The binder covered a mostly helical surface of an acyl carrier protein from Actinomycetes, where charged side chains flanked a strip of small and nonpolar residues that ran into a loop. It was an 83-residue minibinder that approached this surface with its second and third helices. All structures and binding outcomes described here were computed, not measured.

Target sequence: MPAADPSLSTRLRGMSAGERERLLLDVVTECTSSVLGYHDPAELEPDLTFPEAGVDSLTATEIRGRIAARIGVPVPRARFDAGTTLAEAAVILAALVAEAHEASDV

Starting binder sequence: SDAFYRRLLRRIERLLQSPNLTKSQREFLNLIAAMIEEYMRARANGDEEEDFFFVRFFQENLDDAVDYLIILRDRLERAERQQ

Modelled complex:
Amino acid sequence: MPAADPSLSTRLRGMSAGERERLLLDVVTECTSSVLGYHDPAELEPDLTFPEAGVDSLTATEIRGRIAARIGVPVPRARFDAGTTLAEAAVILAALVAEAHEASDV
Amino acid sequence: SDAFYRRLLRRIERLLQSPNLTKSQREFLNLIAAMIEEYMRARANGDEEEDFFFVRFFQENLDDAVDYLIILRDRLERAERQQ
């Protein structure tokens, strides 16, 4: 095992549901703003949908990939649609993290 | 097989030569390459059982990575023709 920092997924296991969702919203906002080149992440309000923020198929794939690498959990495209807001994405990611933790317990 | 993954790494290397890459695209290409290299290293070392979560993680992200590489290549080629 490398002497790297523990994965964000491991840290997320110790958080309350509200803390987890808030952290994951920050991750979504940060990744989305970085990929789209926003100067100020605050421009990405939580109730924006990804198309409203300017996300297309290429950037959506990049955003999901960056989030997956950061949280250490697969982020399937099937869990999201065009109506998904940044806040809703955080909820979906929290569910994915919980599912991954349950799978590792088996 | 390893030949498939090595071919993906060569495609990434070629894409990284494009003058039309954004900073974000360059960073993500390097991330994909790192994921492929880590997966190949884990297979070579026989660590699949110890890294079951990692193997599943990589498999789910690889399909997205391949799709990204195909779409990005097409966009970069189109941009070069329009220059």

Every edit was made to the binder, and each design was compared with the parent sequence, meaning the best one up to that point.

## Design 1: Glu27Tyr

Glu27Tyr was predicted to be a large setback. In helix 2, binder Glu27 had formed a salt bridge with target Arg66. Tyrosine removed the negative charge and added bulk, either of which may have been costly, although the variant could not be placed reliably on the target.

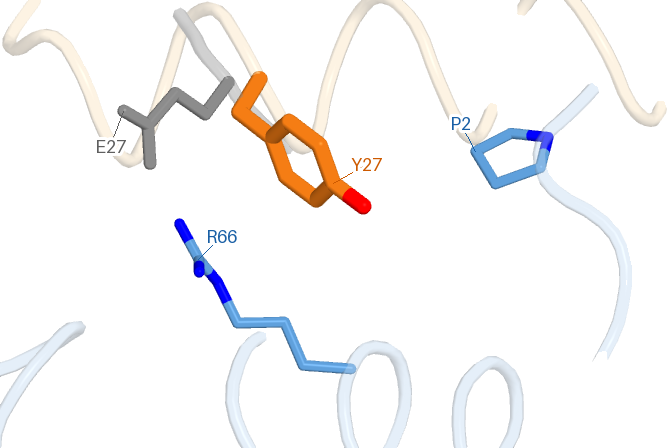
Glu27Tyr is shown with target Pro2 and Arg66, with the old side chain in gray, the new one in orange and target residues in blue. In every panel, a dashed line is a polar contact in that particular model; the text counts only contacts that most of the models share.

## Design 2: Phe28Ala/Arg56Ala

The Phe28Ala/Arg56Ala variant was modelled as a far worse binder than the parent sequence, and its position was uncertain. Binder Phe28, in helix 2, had rested against target Glu62, Gly65 and Arg66, whereas binder Arg56, in helix 3, had no consistent partner. Losing the ring was the likelier cause, since glycine leaves room on a helix face that alanine can hardly fill.

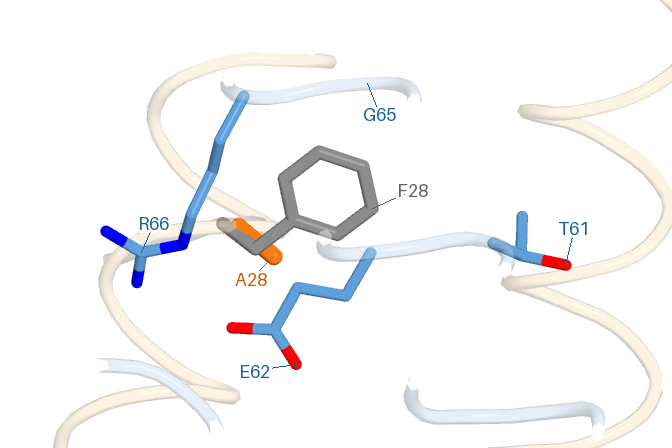
Phe28Ala is overlaid on the parent's pose, beside target Thr61, Glu62, Gly65 and Arg66.

## Design 3: Glu27Gln

In the calculations, Glu27Gln appeared to compromise binding. Glutamine nearly matches glutamate in shape but cannot form a salt bridge with target Arg66. No dependable arrangement emerged, but this result and that of tyrosine both suggested that the charge mattered.

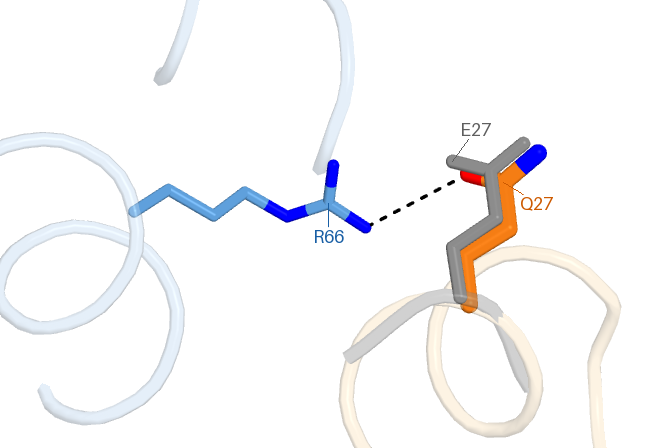
Glu27Gln is shown beside target Arg66.

## Design 4: Ala65Tyr

The prediction for Ala65Tyr was an improvement. Neither side chain at this helix 3 position touched the target consistently, and binder Phe53 lost its contacts with target Gly72 and Val73, so the contacts did not explain the gain. The variant became the parent sequence.

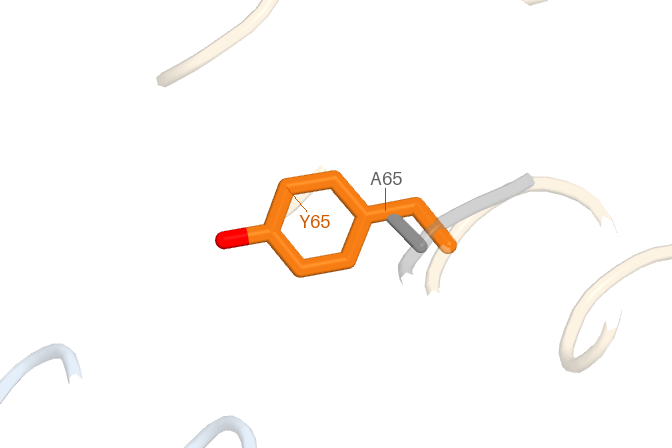
Ala65Tyr is shown, with no target residue near enough to be drawn.

## Design 5: Gln25Leu

Against this target, Gln25Leu was expected to bind far more weakly than the parent sequence. Binder Gln25, in helix 2, had only grazed target Leu58 and Glu62. A nonpolar side chain may have been ill suited beside that glutamate, but such slight contacts and an unresolved complex left the cause open.

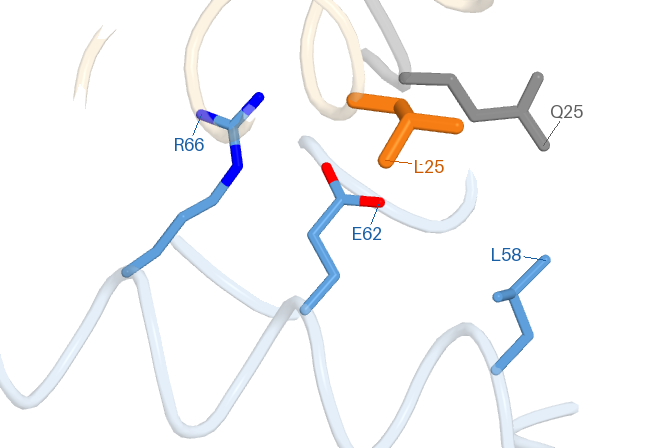
Gln25Leu is overlaid on the parent's pose, near target Leu58, Glu62 and Arg66.

## Design 6: Ser24Asn/Tyr68Trp/Leu72Ala/Arg75Ile

Ser24Asn/Tyr68Trp/Leu72Ala/Arg75Ile appeared to impair predicted binding severely. Binder Ser24, in helix 2, had hydrogen-bonded to target Glu62 and Arg66. In helix 3, Tyr68 had lain against target Leu58, Thr61 and Glu62, hydrogen-bonding to the last. Binder Leu72 and Arg75 had also covered target Leu58, with Arg75 forming a salt bridge to target Asp56. The edits altered both fit and charge, no trustworthy placement was found, and none could be singled out.

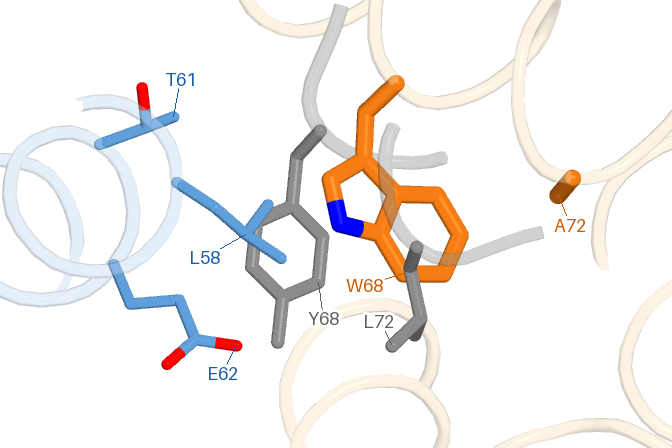
Tyr68Trp and Leu72Ala are shown with target Leu58, Thr61 and Glu62.

## Design 7: Phe28Ala/Glu60Gly

The computed outcome of Phe28Ala/Glu60Gly was a large setback, with no well-defined complex. Besides removing the helix 2 ring, it deleted a helix 3 side chain that had leaned on target Pro74. Phe28Ala was shared with design 2, which strengthened the case against it without isolating it.

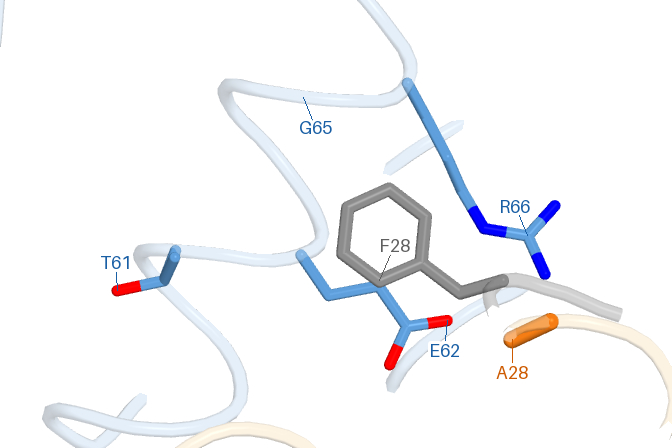
Phe28Ala is laid onto the parent's pose, with target Thr61, Glu62, Gly65 and Arg66.

## Design 8: Ser24Thr/Glu27Asn/Phe28Met/Glu60Val

The Ser24Thr/Glu27Asn/Phe28Met/Glu60Val variant was predicted to be a much poorer binder than the parent sequence. The helix 2 edits changed neighbors that had all engaged target Arg66, and Glu60Val altered the residue facing target Pro74. The new contacts could not be established, though losing the charge at binder position 27 plausibly contributed.

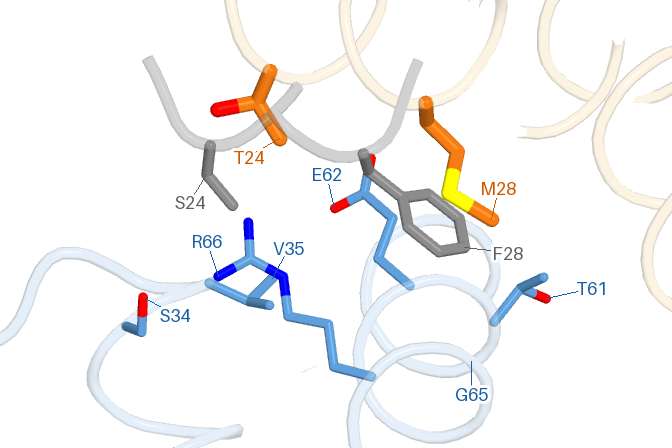
Phe28Met and Ser24Thr are shown with target Ser34, Val35, Thr61, Glu62, Gly65 and Arg66.

## Design 9: Arg75Asn

According to the model, Arg75Asn appeared to weaken binding. The shorter, neutral asparagine lost the salt bridge to target Asp56 and only brushed target Leu58. Arginine probably suited this helix 3 site because it offered both a positive tip and a long aliphatic stem.

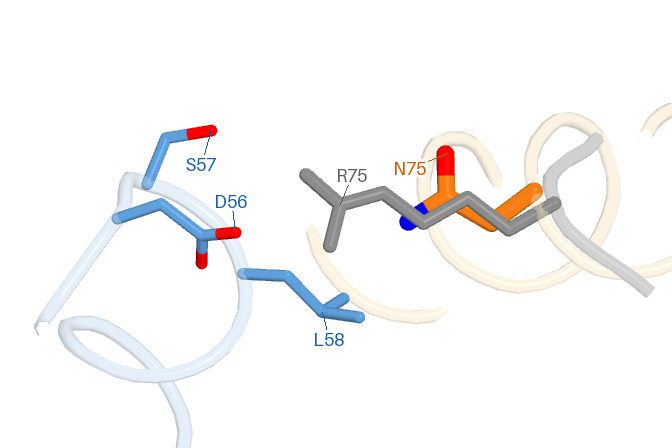
Arg75Asn is shown with target Asp56, Ser57 and Leu58.

## Design 10: Phe28Lys/Asn61Arg/Ile71Ser/Leu72Pro

Phe28Lys/Asn61Arg/Ile71Ser/Leu72Pro amounted to a major predicted setback and left the binder's position in doubt. Binder Asn61 had lightly touched target Ala68, Pro74 and Val75, while Ile71 and Leu72 had covered target Leu58. Positive charges at binder positions 28 and 61 may have been unwelcome on this arginine-rich face, and proline could have distorted helix 3, but these effects were inseparable.

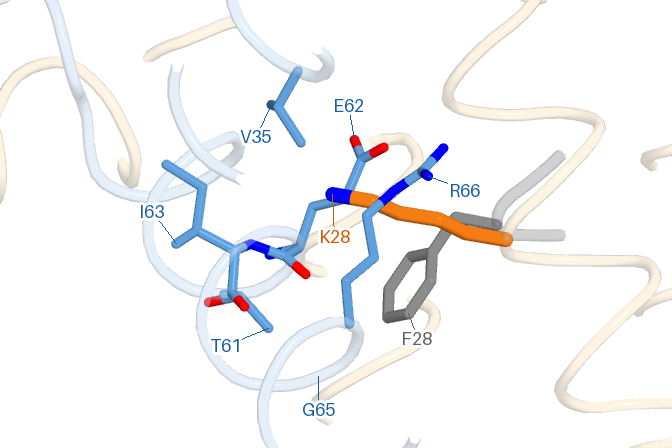
Phe28Lys is overlaid on the parent's pose, with target Val35, Thr61, Glu62, Ile63, Gly65 and Arg66.

## Design 11: Ile70Asn/Ile71Ala

The Ile70Asn/Ile71Ala variant was computed to be a better binder than the parent sequence. In helix 3, position 70 had no regular target partner before or after, and Ala71 retained only a trace of isoleucine's contact with target Leu58. The contacts thus offered no explanation, though they implied that bulk at position 71 was dispensable. Both edits were carried forward.

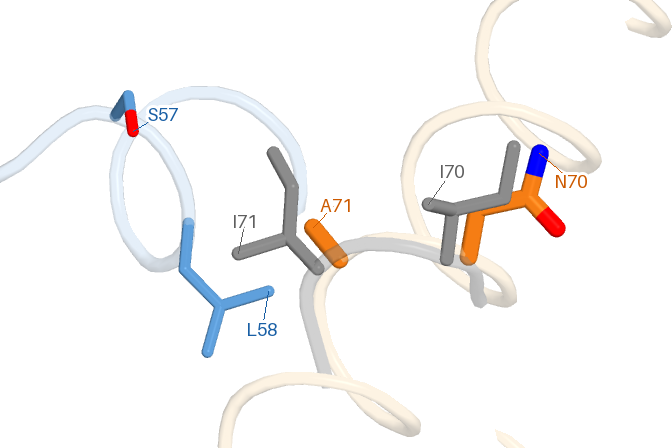
Ile71Ala and Ile70Asn are shown near target Ser57 and Leu58.

## Design 12: Met35Gln/Phe57Met/Glu60Gly/Asn61Met

In the predictions, Met35Gln/Phe57Met/Glu60Gly/Asn61Met appeared to boost binding. Binder Met61 settled against target Arg64, Ala68, Pro74 and Val75, where asparagine had made only glancing contact. Binder Met57 kept phenylalanine's contacts with target Ala68, Gly72, Val73 and Pro74, but lost target Met1. Gly60 hardly reached target Pro74, and position 35, in helix 2, remained peripheral.

Elsewhere, binder Phe28 exchanged target Arg66 for Thr61, binder Leu31 met target Arg66, and binder Phe52 reached target Ser104, while binder Phe54 and Leu72 lost target Met1 and Leu58, respectively. Flexible methionines may have fitted the nonpolar patch well, although no edit was tested alone. The whole set entered the parent sequence.

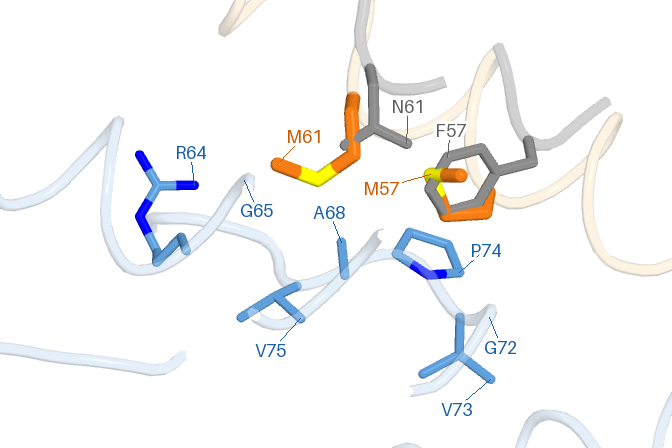
Phe57Met and Asn61Met are shown with target Arg64, Gly65, Ala68, Gly72, Val73, Pro74 and Val75.

## Design 13: Tyr68Phe

Tyr68Phe was predicted to be a neutral change. Phenylalanine stayed against target Leu58 and Thr61 but lost the hydrogen bond and packing with target Glu62. Binder Leu72 regained target Leu58, and binder Phe28 shifted from target Thr61 back to Arg66. The ring therefore seemed sufficient without its hydroxyl. The parent sequence kept tyrosine.

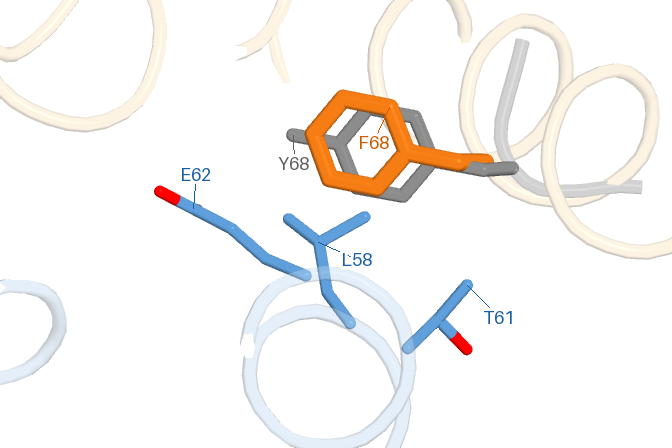
Tyr68Phe is shown with target Leu58, Thr61 and Glu62.

## Design 14: Phe52Met/Tyr65Phe

The Phe52Met/Tyr65Phe variant was expected to bind the target far less well than the parent sequence, and could not be positioned with certainty. In helix 3, Phe52 had rested on target Ser104 and Tyr65 had just skimmed target Gly65. These modest contacts did not account for so large a loss from removing a ring and a hydroxyl.

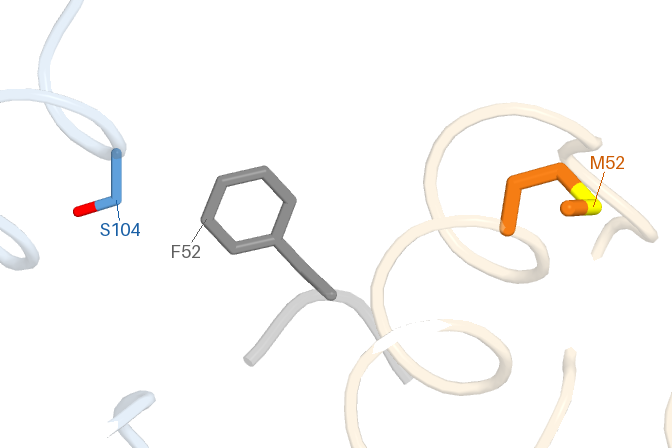
Phe52Met is overlaid on the parent's pose, beside target Ser104.

## Design 15: Glu27Asp/Phe28Met/Leu31Phe/Asp64Asn

As modelled, Glu27Asp/Phe28Met/Leu31Phe/Asp64Asn appeared to compromise binding greatly. Binder Asp27 kept its charge but lost the salt bridge to target Arg66, perhaps being too short. Met28 held target Thr61 and Glu62 but not Gly65, and Phe31 lost leucine's contacts with target Arg66 and Ala69. Binder Ser24 also released target Arg66.

In helix 3, Asn64 traded salt bridges with target Arg64 and Arg77 for hydrogen bonds to target Arg64 and the Val75 backbone, while still lying against Arg77. A few packing contacts shifted elsewhere. The broad loss of interactions with target arginines was a plausible cause, though not attributable to one edit.

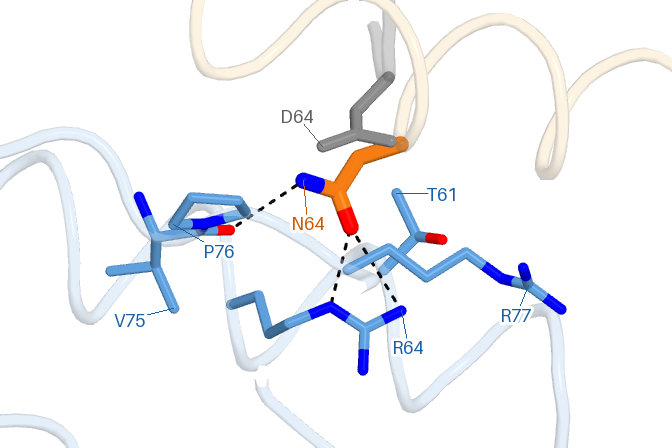
Asp64Asn is shown with target Thr61, Arg64, Val75, Pro76 and Arg77.

## Design 16: Gln35Ser/Arg56Lys

The computed result for Gln35Ser/Arg56Lys was essentially no change. Binder position 35 swapped a faint contact with target Ala69 for one with Ala3, while position 56 still grazed target Pro74 but no longer Ala103. Both sat at the rim, which probably explained their tolerance. Neither edit was retained.

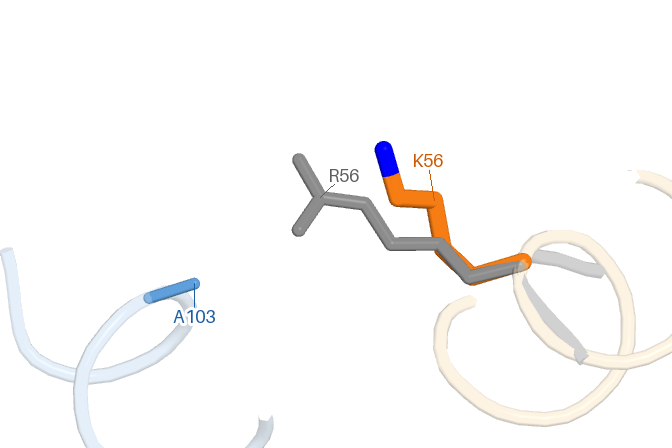
Arg56Lys is shown near target Ala103.

## Final sequence and target preferences

Design 12 was the best overall. It carried Met35Gln/Phe57Met/Glu60Gly/Asn61Met/Ala65Tyr/Ile70Asn/Ile71Ala and was predicted to bind far better than the starting sequence, through a confidently modelled interface.

Final binder sequence: SDAFYRRLLRRIERLLQSPNLTKSQREFLNLIAAQIEEYMRARANGDEEEDFFFVRMFQGMLDDYVDYLNALRDRLERAERQQ

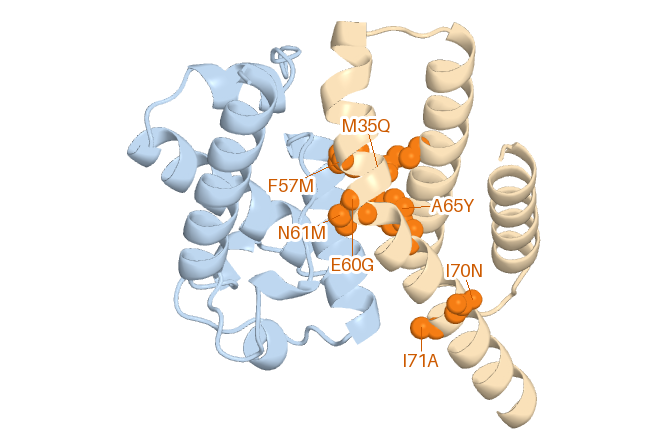
The final complex is shown with the target in pale blue, the binder in pale orange and the side chains that differ from the start as orange spheres.

The predictions favored a nonpolar center bordered by complementary charges. Among single edits, the clearest support was for binder Glu27 opposite target Arg66 and binder Arg75 opposite target Asp56 and Leu58. Binder Asp64 and Asp67 paired with target Arg77, Asp64 also with Arg64, and binder Ser24 hydrogen-bonded to target Glu62 and Arg66, although these roles were not isolated.

For packing, the favored binder had Phe28 over target Gly65, Leu31 against target Arg66 and Ala69, and an aromatic ring at position 68, either tyrosine or phenylalanine, against target Leu58 and Thr61. Methionines at binder positions 57 and 61 covered the patch around target Ala68 and Pro74. Tyr65 was favored over alanine for unclear reasons, and binder positions 35 and 56 tolerated the polar exchanges tried.

The predictions argued against neutralizing binder Glu27 or Arg75 and against leucine at position 25. Replacing binder Phe28, or changing Phe52 and Tyr65 together, also seemed best avoided, though that evidence came only from combined edits.